The target is an NfeD-like C-terminal domain-containing protein from Oscillatoriales, and the sequence shown may be just one domain of it. The site combines strand residues with loops rich in phenylalanine. The binder is a nanobody, numbered sequentially along its chain.

Target: MPQAIEFLGESGMFFSNDKPELFSEAIEGVVEETISSLQPGRVRCFGSYWPAQLYKVECQVTLIPEQTVCIVGRVGITLLVMPR

Starting nanobody: QVQLVESGGGSVQAGGSLRLSCAASGYTFGIITMGWFRQAPGKEREGVAALLVGLPGTYYADSVKGRFTVSLDNAKNTVYLQMNSLKPEDTALYYCAANRNYYDSDGELTSEDYWGQGTQVTVSA

Backbone model:
Amino acid sequence: MPQAIEFLGESGMFFSNDKPELFSEAIEGVVEETISSLQPGRVRCFGSYWPAQLYKVECQVTLIPEQTVCIVGRVGITLLVMPR
Amino acid sequence: QVQLVESGGGSVQAGGSLRLSCAASGYTFGIITMGWFRQAPGKEREGVAALLVGLPGTYYADSVKGRFTVSLDNAKNTVYLQMNSLKPEDTALYYCAANRNYYDSDGELTSEDYWGQGTQVTVSA
């Protein structure tokens, strides 16, 4: 490997935003790895796996694999999700 | 394995426009970002523009905001860089890059970067 630049690091720099970006319309995703108020997980969307965390959840919610969720925004490359 | 093939580079006078294309082929499942980097002689490689695949989200370097536009034709797995109002300082070798996330044979989530070979853009005064 002649260059030690990893795209994930540079991709993270491009999308390293500490402010949420909310989408104008929610997008449907499917849970790949469990998401809870204490632990981020993952969702499948558009042929890819994305890190995901709950957005504005005031109660104890657990989203389990294969559950459909609403993707309402992002922080960096981490998706913000809510229960359907 | 993902292959990235750039096209559209060339020479243009200052104030002109060029459109770069980058076609992704091979196993493209799991690509999360695609973007453009550039490197001028004697300088470090710098990010120019990038987008999230399938989701809202774009980024531009401050030096190109308002002049360059990144876009995606998802059906063709092709990312474009429309470069307008070109300046001599935009002269560089432009690289397409993509990041892919997937689960490997051990079940671990893996992130891999892919790079094209680059296409030269030369802007003369």

All structures and binding outcomes here are computed, and none has been checked by experiment.

## Variant 1: L55F

The binder's Leu55, in CDR2, rests against target Ile27, Phe46, Trp50 and Leu79. With phenylalanine there, the modelled interaction gets weaker. The variant cannot be placed reliably, so its contacts offer no explanation.

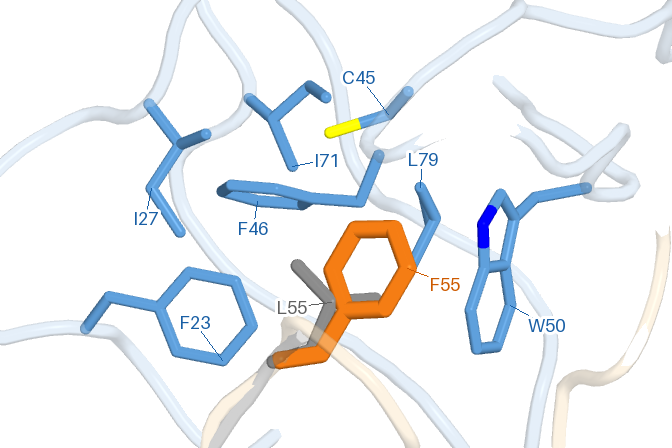
L55F overlaid on the earlier pose near Ile27, Phe46 and Trp50, with the old side chain gray, the new one orange and target residues blue. These views use one predicted model apiece and draw its polar contacts as dashes; the discussion ignores those that don't recur across predictions.

## Variant 2: N99L

Asn99 in CDR3 lies against target Phe7. Leucine leaves predicted binding about the same and is not kept. It touches the same ring, apparently gaining little from being more hydrophobic.

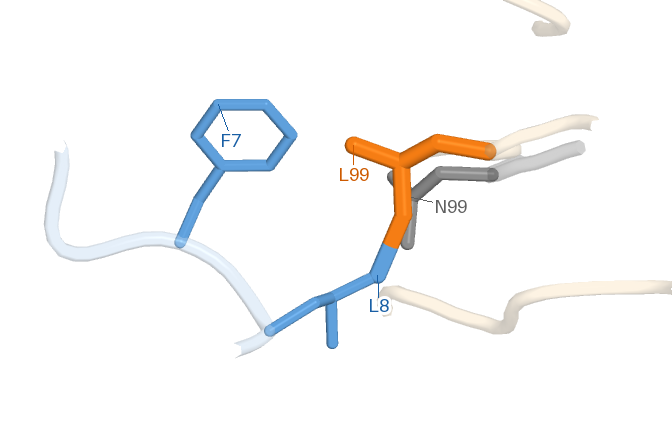
N99L beside target Phe7 and Leu8.

## Variant 3: Y103W

Tyr103 in CDR3 contacts target Glu32 and Tyr49 and hydrogen-bonds to Glu33. The tryptophan variant is predicted to bind worse. Its placement is uncertain, but it may miss the hydroxyl, a good partner for a carboxylate.

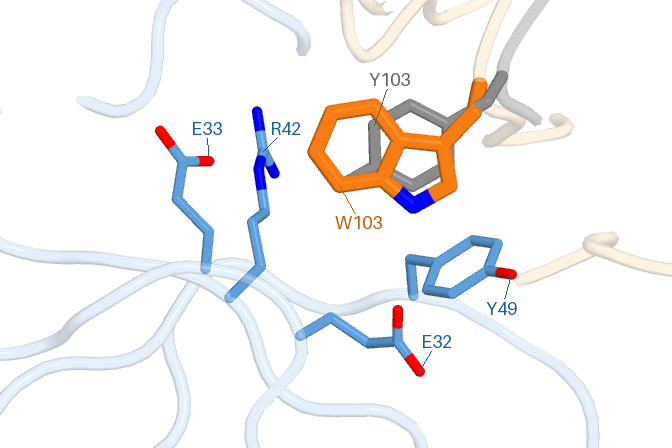
Y103W with target Glu32, Glu33, Arg42 and Tyr49.

## Variant 4: I32Q

Ile32 in CDR1 leans on target Trp50. Glutamine strengthens the modelled interaction, giving the best design so far. It keeps that contact and hydrogen-bonds to the backbone of target Tyr49, while a backbone bond to target Ser48 shifts from binder Ile31 to Gly30. The amide probably helps by satisfying a polar group that isoleucine cannot.

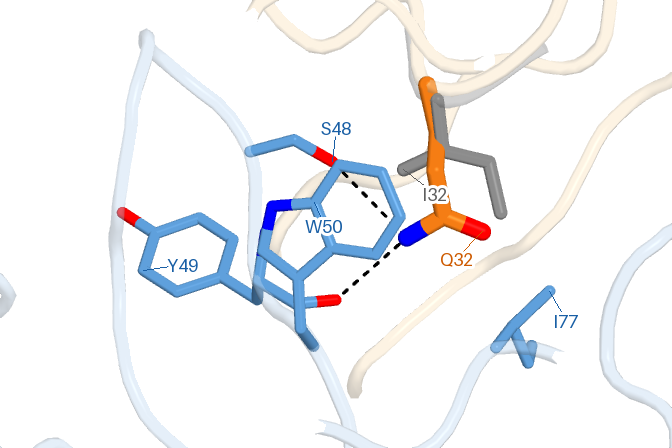
I32Q next to target Ser48, Tyr49 and Trp50.

## Variant 5: P56I+S111M

Pro56 in CDR2 meets target Phe23 and Ile27, and its backbone hydrogen-bonds to Arg74. Ser111 in CDR3 touches target Leu8. Mutating both makes the modelled interaction much weaker. No dependable pose emerges, and the two effects cannot be separated.

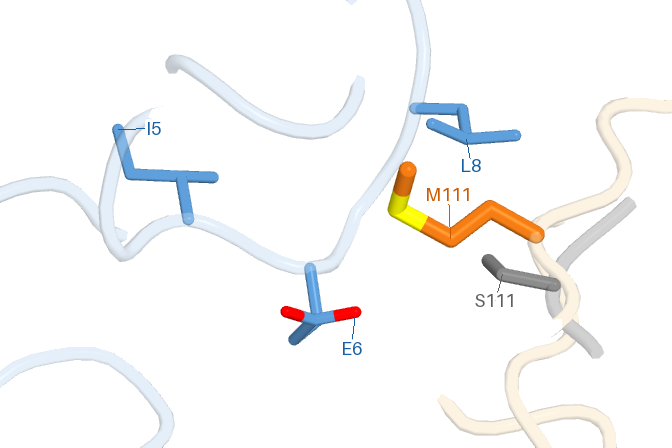
S111M overlaid on the earlier pose near target Ile5, Glu6 and Leu8.

## Variant 6: P56Y

Here Pro56 changes alone, at its place beside target Phe23, Ile27 and Arg74. Predicted binding is far worse, and the pose is unresolved. Proline restricts the backbone, so both replacements may disturb a loop shape that fits this surface.

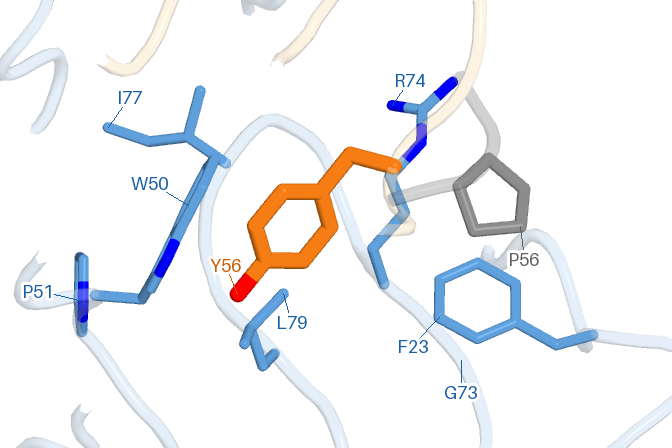
P56Y overlaid on the earlier pose near target Phe23, Trp50 and Arg74.

## Variant 7: L55F

This mutation returns, now alongside Gln32, with Leu55 still against target Ile27, Phe46, Trp50 and Leu79. The modelled interaction is essentially unchanged, and leucine stays. The ring adds target Phe23, Cys45 and Ile71, while binder Tyr103 switches its hydrogen bond from Glu33 to Glu32. Phenylalanine can apparently fit in this background, but it helps in neither.

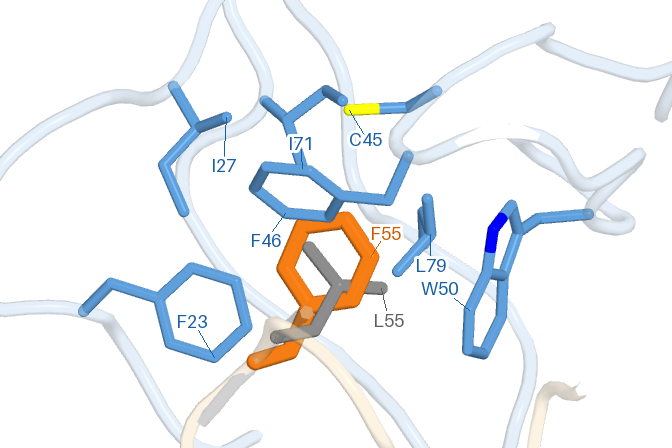
L55F among target Phe23, Ile27, Cys45, Phe46, Trp50, Ile71 and Leu79.

## Variant 8: T33V

Thr33 in CDR1 touches target Phe7 and Phe15. Valine makes no real difference to predicted binding and is set aside. It contacts target Leu8 instead, seemingly an even trade between hydrophobic partners.

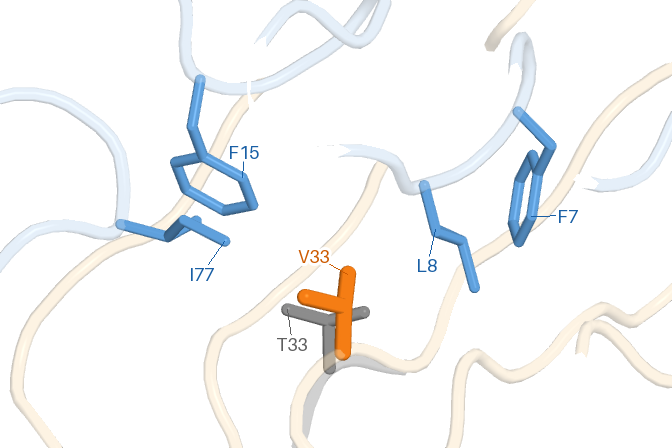
T33V with target Phe7, Leu8, Phe15 and Ile77.

## Variant 9: L55N

Asparagine replaces Leu55 amid target Ile27, Phe46, Trp50 and Leu79. The modelled interaction weakens sharply, with no trustworthy pose. Burying an amide among these nonpolar side chains would probably cost its hydrogen bonds to water with little in return.

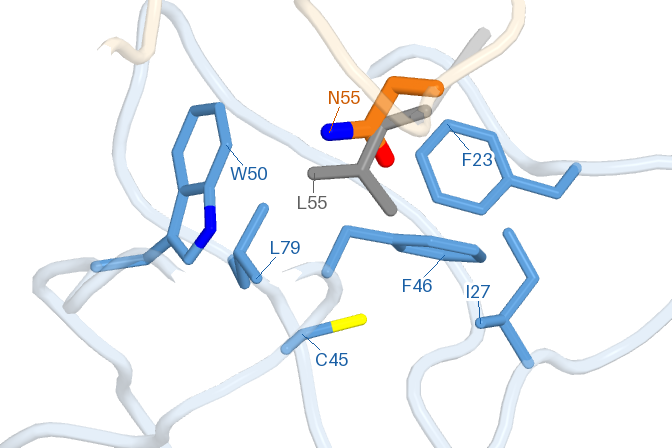
L55N overlaid on the earlier pose near target Ile27, Phe46, Trp50 and Leu79.

## Variant 10: N101T+E108T

In CDR3, Asn101 grazes target Tyr49, and Glu108 has no lasting target contact. The double mutant is predicted to bind better and becomes the best design so far. Thr101 makes a backbone hydrogen bond to target Ser48, which binder Gln32 now also rests against. Thr108 remains without a steady partner. Closer engagement of Ser48 is a plausible cause, though neither mutation is tested alone.

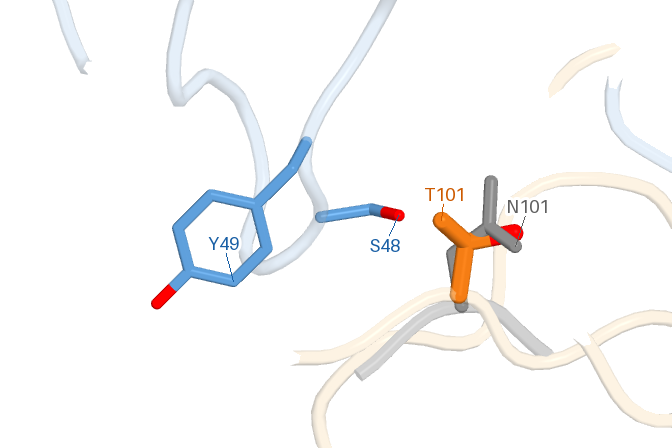
N101T beside target Ser48 and Tyr49.

## Variant 11: L55T

Threonine takes the place of Leu55 against target Ile27, Phe46, Trp50 and Leu79. This variant is predicted to bind much worse, and its position is uncertain. Like asparagine, threonine is probably too short and polar for this hydrophobic cluster.

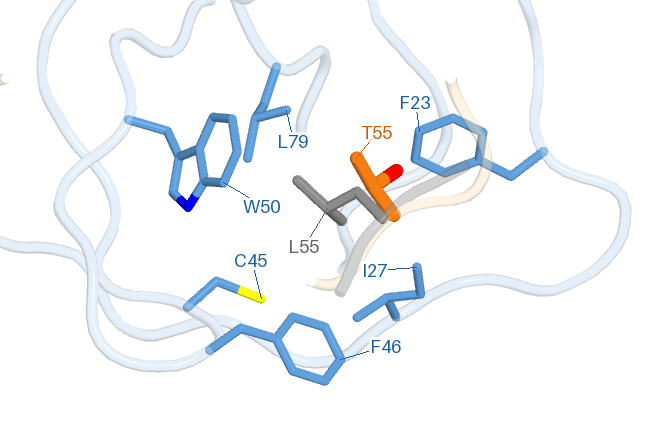
L55T overlaid on the earlier pose near target Ile27, Phe46, Trp50 and Leu79.

## Variant 12: M34P+Y103D

Met34 in CDR1 only brushes target Phe7, while Tyr103 engages target Glu32, Glu33 and Tyr49. Together the mutations greatly weaken the modelled interaction, leaving no reliable pose. Aspartate could be repelled by the two glutamates, and proline could distort the binder's backbone. Either or both may be responsible.

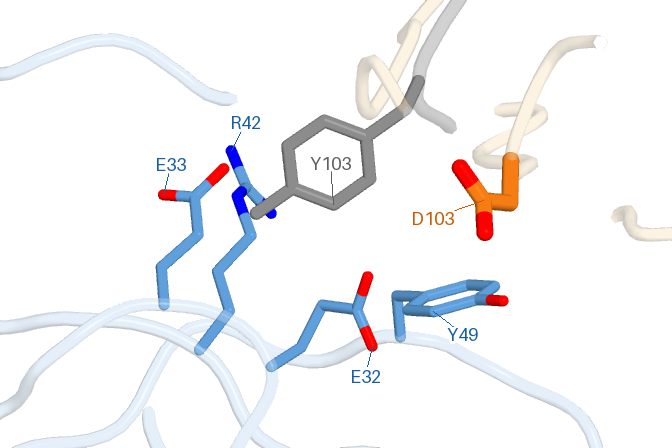
Y103D with target Glu32, Glu33, Arg42 and Tyr49.

## Variant 13: T33S+T101N

Thr33 now lightly touches target Phe7, Leu8 and Phe15, and Thr101 has its backbone bond to target Ser48. The modelled interaction gets weaker. Ser33 contacts Phe7, but Asn101 only skims Ser48 and Tyr49, and binder Gln32 loses both its packing and a hydrogen bond to Ser48. This again suggests that Ser48 matters, although Ser33 may share the blame.

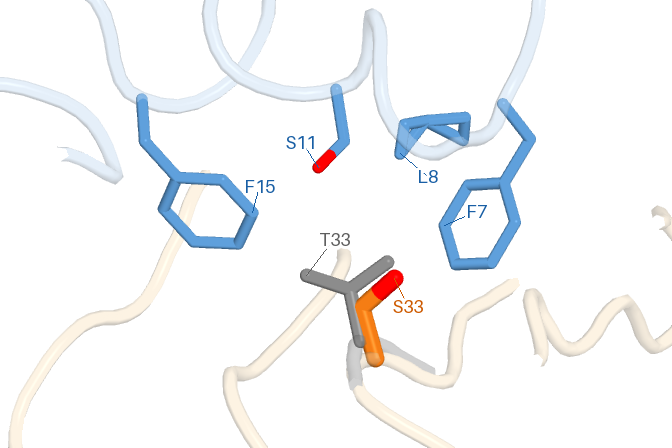
T33S near target Phe7, Leu8, Ser11 and Phe15.

## Variant 14: F29H

Phe29 in CDR1 lies against target Gly47 and Tyr49. With histidine, predicted binding improves, making this the best design so far. His29 retains only Gly47, but binder Gln32 reaches target Ile77, and Thr33 hydrogen-bonds to the backbone of target Leu8. The benefit may therefore be indirect, through a resettling of CDR1.

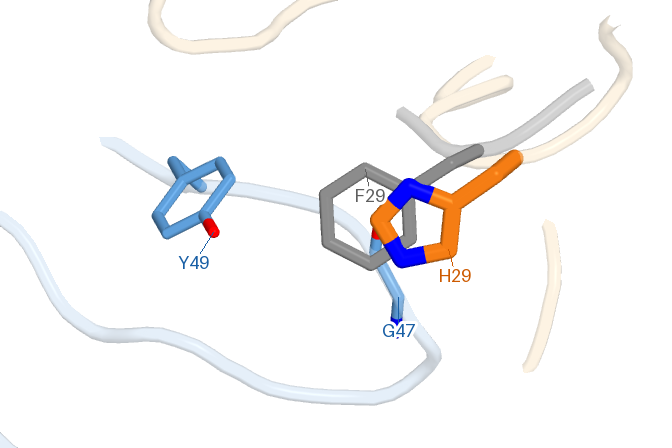
F29H beside target Gly47 and Tyr49.

## Variant 15: T33I+Y59D

Thr33 bonds to the backbone of target Leu8 and touches Phe15, while Tyr59 in CDR2 rests on target Phe14. The modelled interaction gets stronger, and both mutations join the best design so far. Ile33 gives up its hydrogen bond to nestle against Leu8 and Ile77. Asp59 contacts Phe14 and Phe15 and hydrogen-bonds to the Phe15 backbone. Either change could outweigh binder Gln32's lost packing against target Ser48 and Ile77.

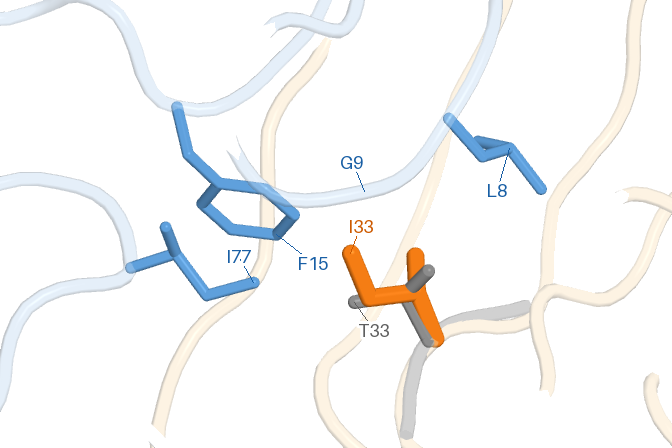
T33I among target Leu8, Gly9, Phe15 and Ile77.

## Variant 16: L52M+L55I

In CDR2, Leu52 contacts target Phe15 and Trp50, and Leu55 occupies its usual hydrophobic cluster. Predicted binding holds level, so both leucines stay. Met52 reaches target Phe14, Trp50, Arg74 and Ile77, while Ile55 meets Phe23, Trp50 and Leu79. This surface seems to accept some reshuffling of sizeable nonpolar side chains.

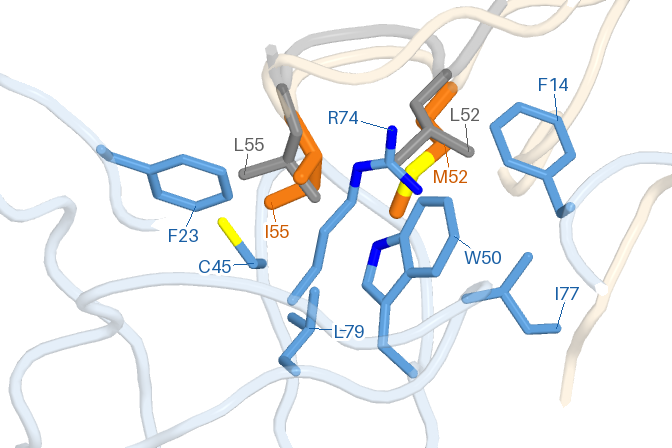
L52M+L55I near target Phe14, Phe23, Trp50, Arg74, Ile77 and Leu79.

## Variant 17: H29S+I33M

His29 touches target Gly47, and Ile33 sits against target Leu8 and Ile77. The modelled interaction hardly changes, and the pair is not kept. Ser29 makes only faint contact with Gly47, and Met33 turns to Phe7 and Phe15. Gains and losses here and elsewhere appear to cancel.

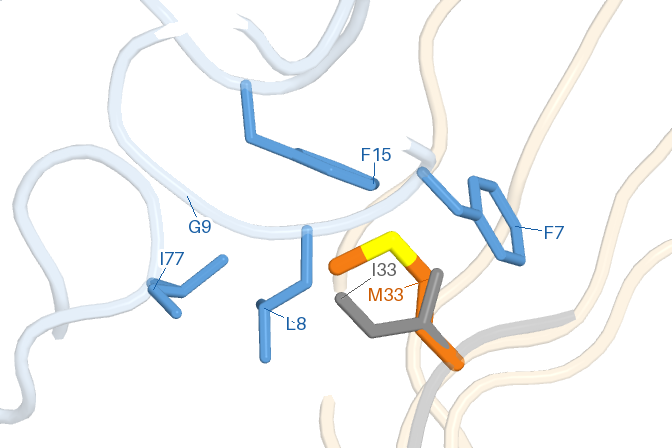
I33M among target Phe7, Leu8, Gly9, Phe15 and Ile77.

## What this target wants

The best design overall is variant 15, carrying F29H+I32Q+T33I+Y59D+N101T+E108T. It is predicted to bind far better than the starting nanobody, with a confidently modelled interface.

Final nanobody: QVQLVESGGGSVQAGGSLRLSCAASGYTHGIQIMGWFRQAPGKEREGVAALLVGLPGTDYADSVKGRFTVSLDNAKNTVYLQMNSLKPEDTALYYCAANRTYYDSDGTLTSEDYWGQGTQVTVSA

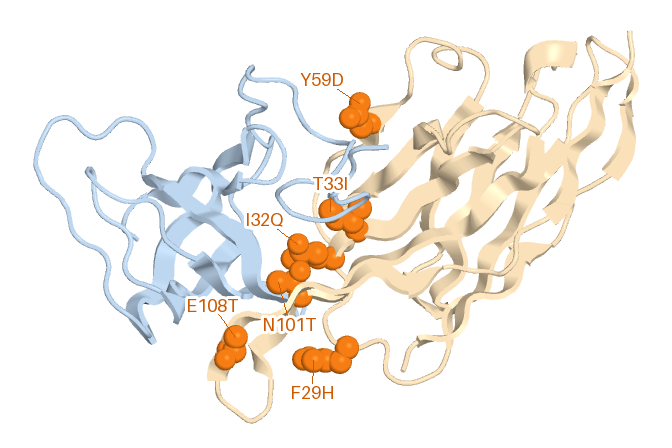
The final complex, with the target pale blue, the binder pale orange and side chains that differ from the start as orange spheres.

The predictions favor a sizeable hydrophobic residue at binder position 55, against target Ile27, Phe46, Trp50 and Leu79, with proline next door at 56. Binder Ile33, Phe37, Ala50 and Leu52 supply further nonpolar cover for the target's Phe7, Leu8, Phe14 and Phe15. Position 33 appears to accept several side chains, and position 29 does better in the models with histidine than with phenylalanine.

They also favor well-placed hydrogen bonds: Gln32 to target Ser48 and the Tyr49 backbone, and Tyr103 to target Glu33. Thr101 at target Ser48 and Asp59 at the Phe15 backbone fit this pattern, though each arrives with a second mutation.

They argue against small polar residues at 55 and against replacing Pro56 or Tyr103. Added bulk alone brings no predicted gain, even when it touches more of the target.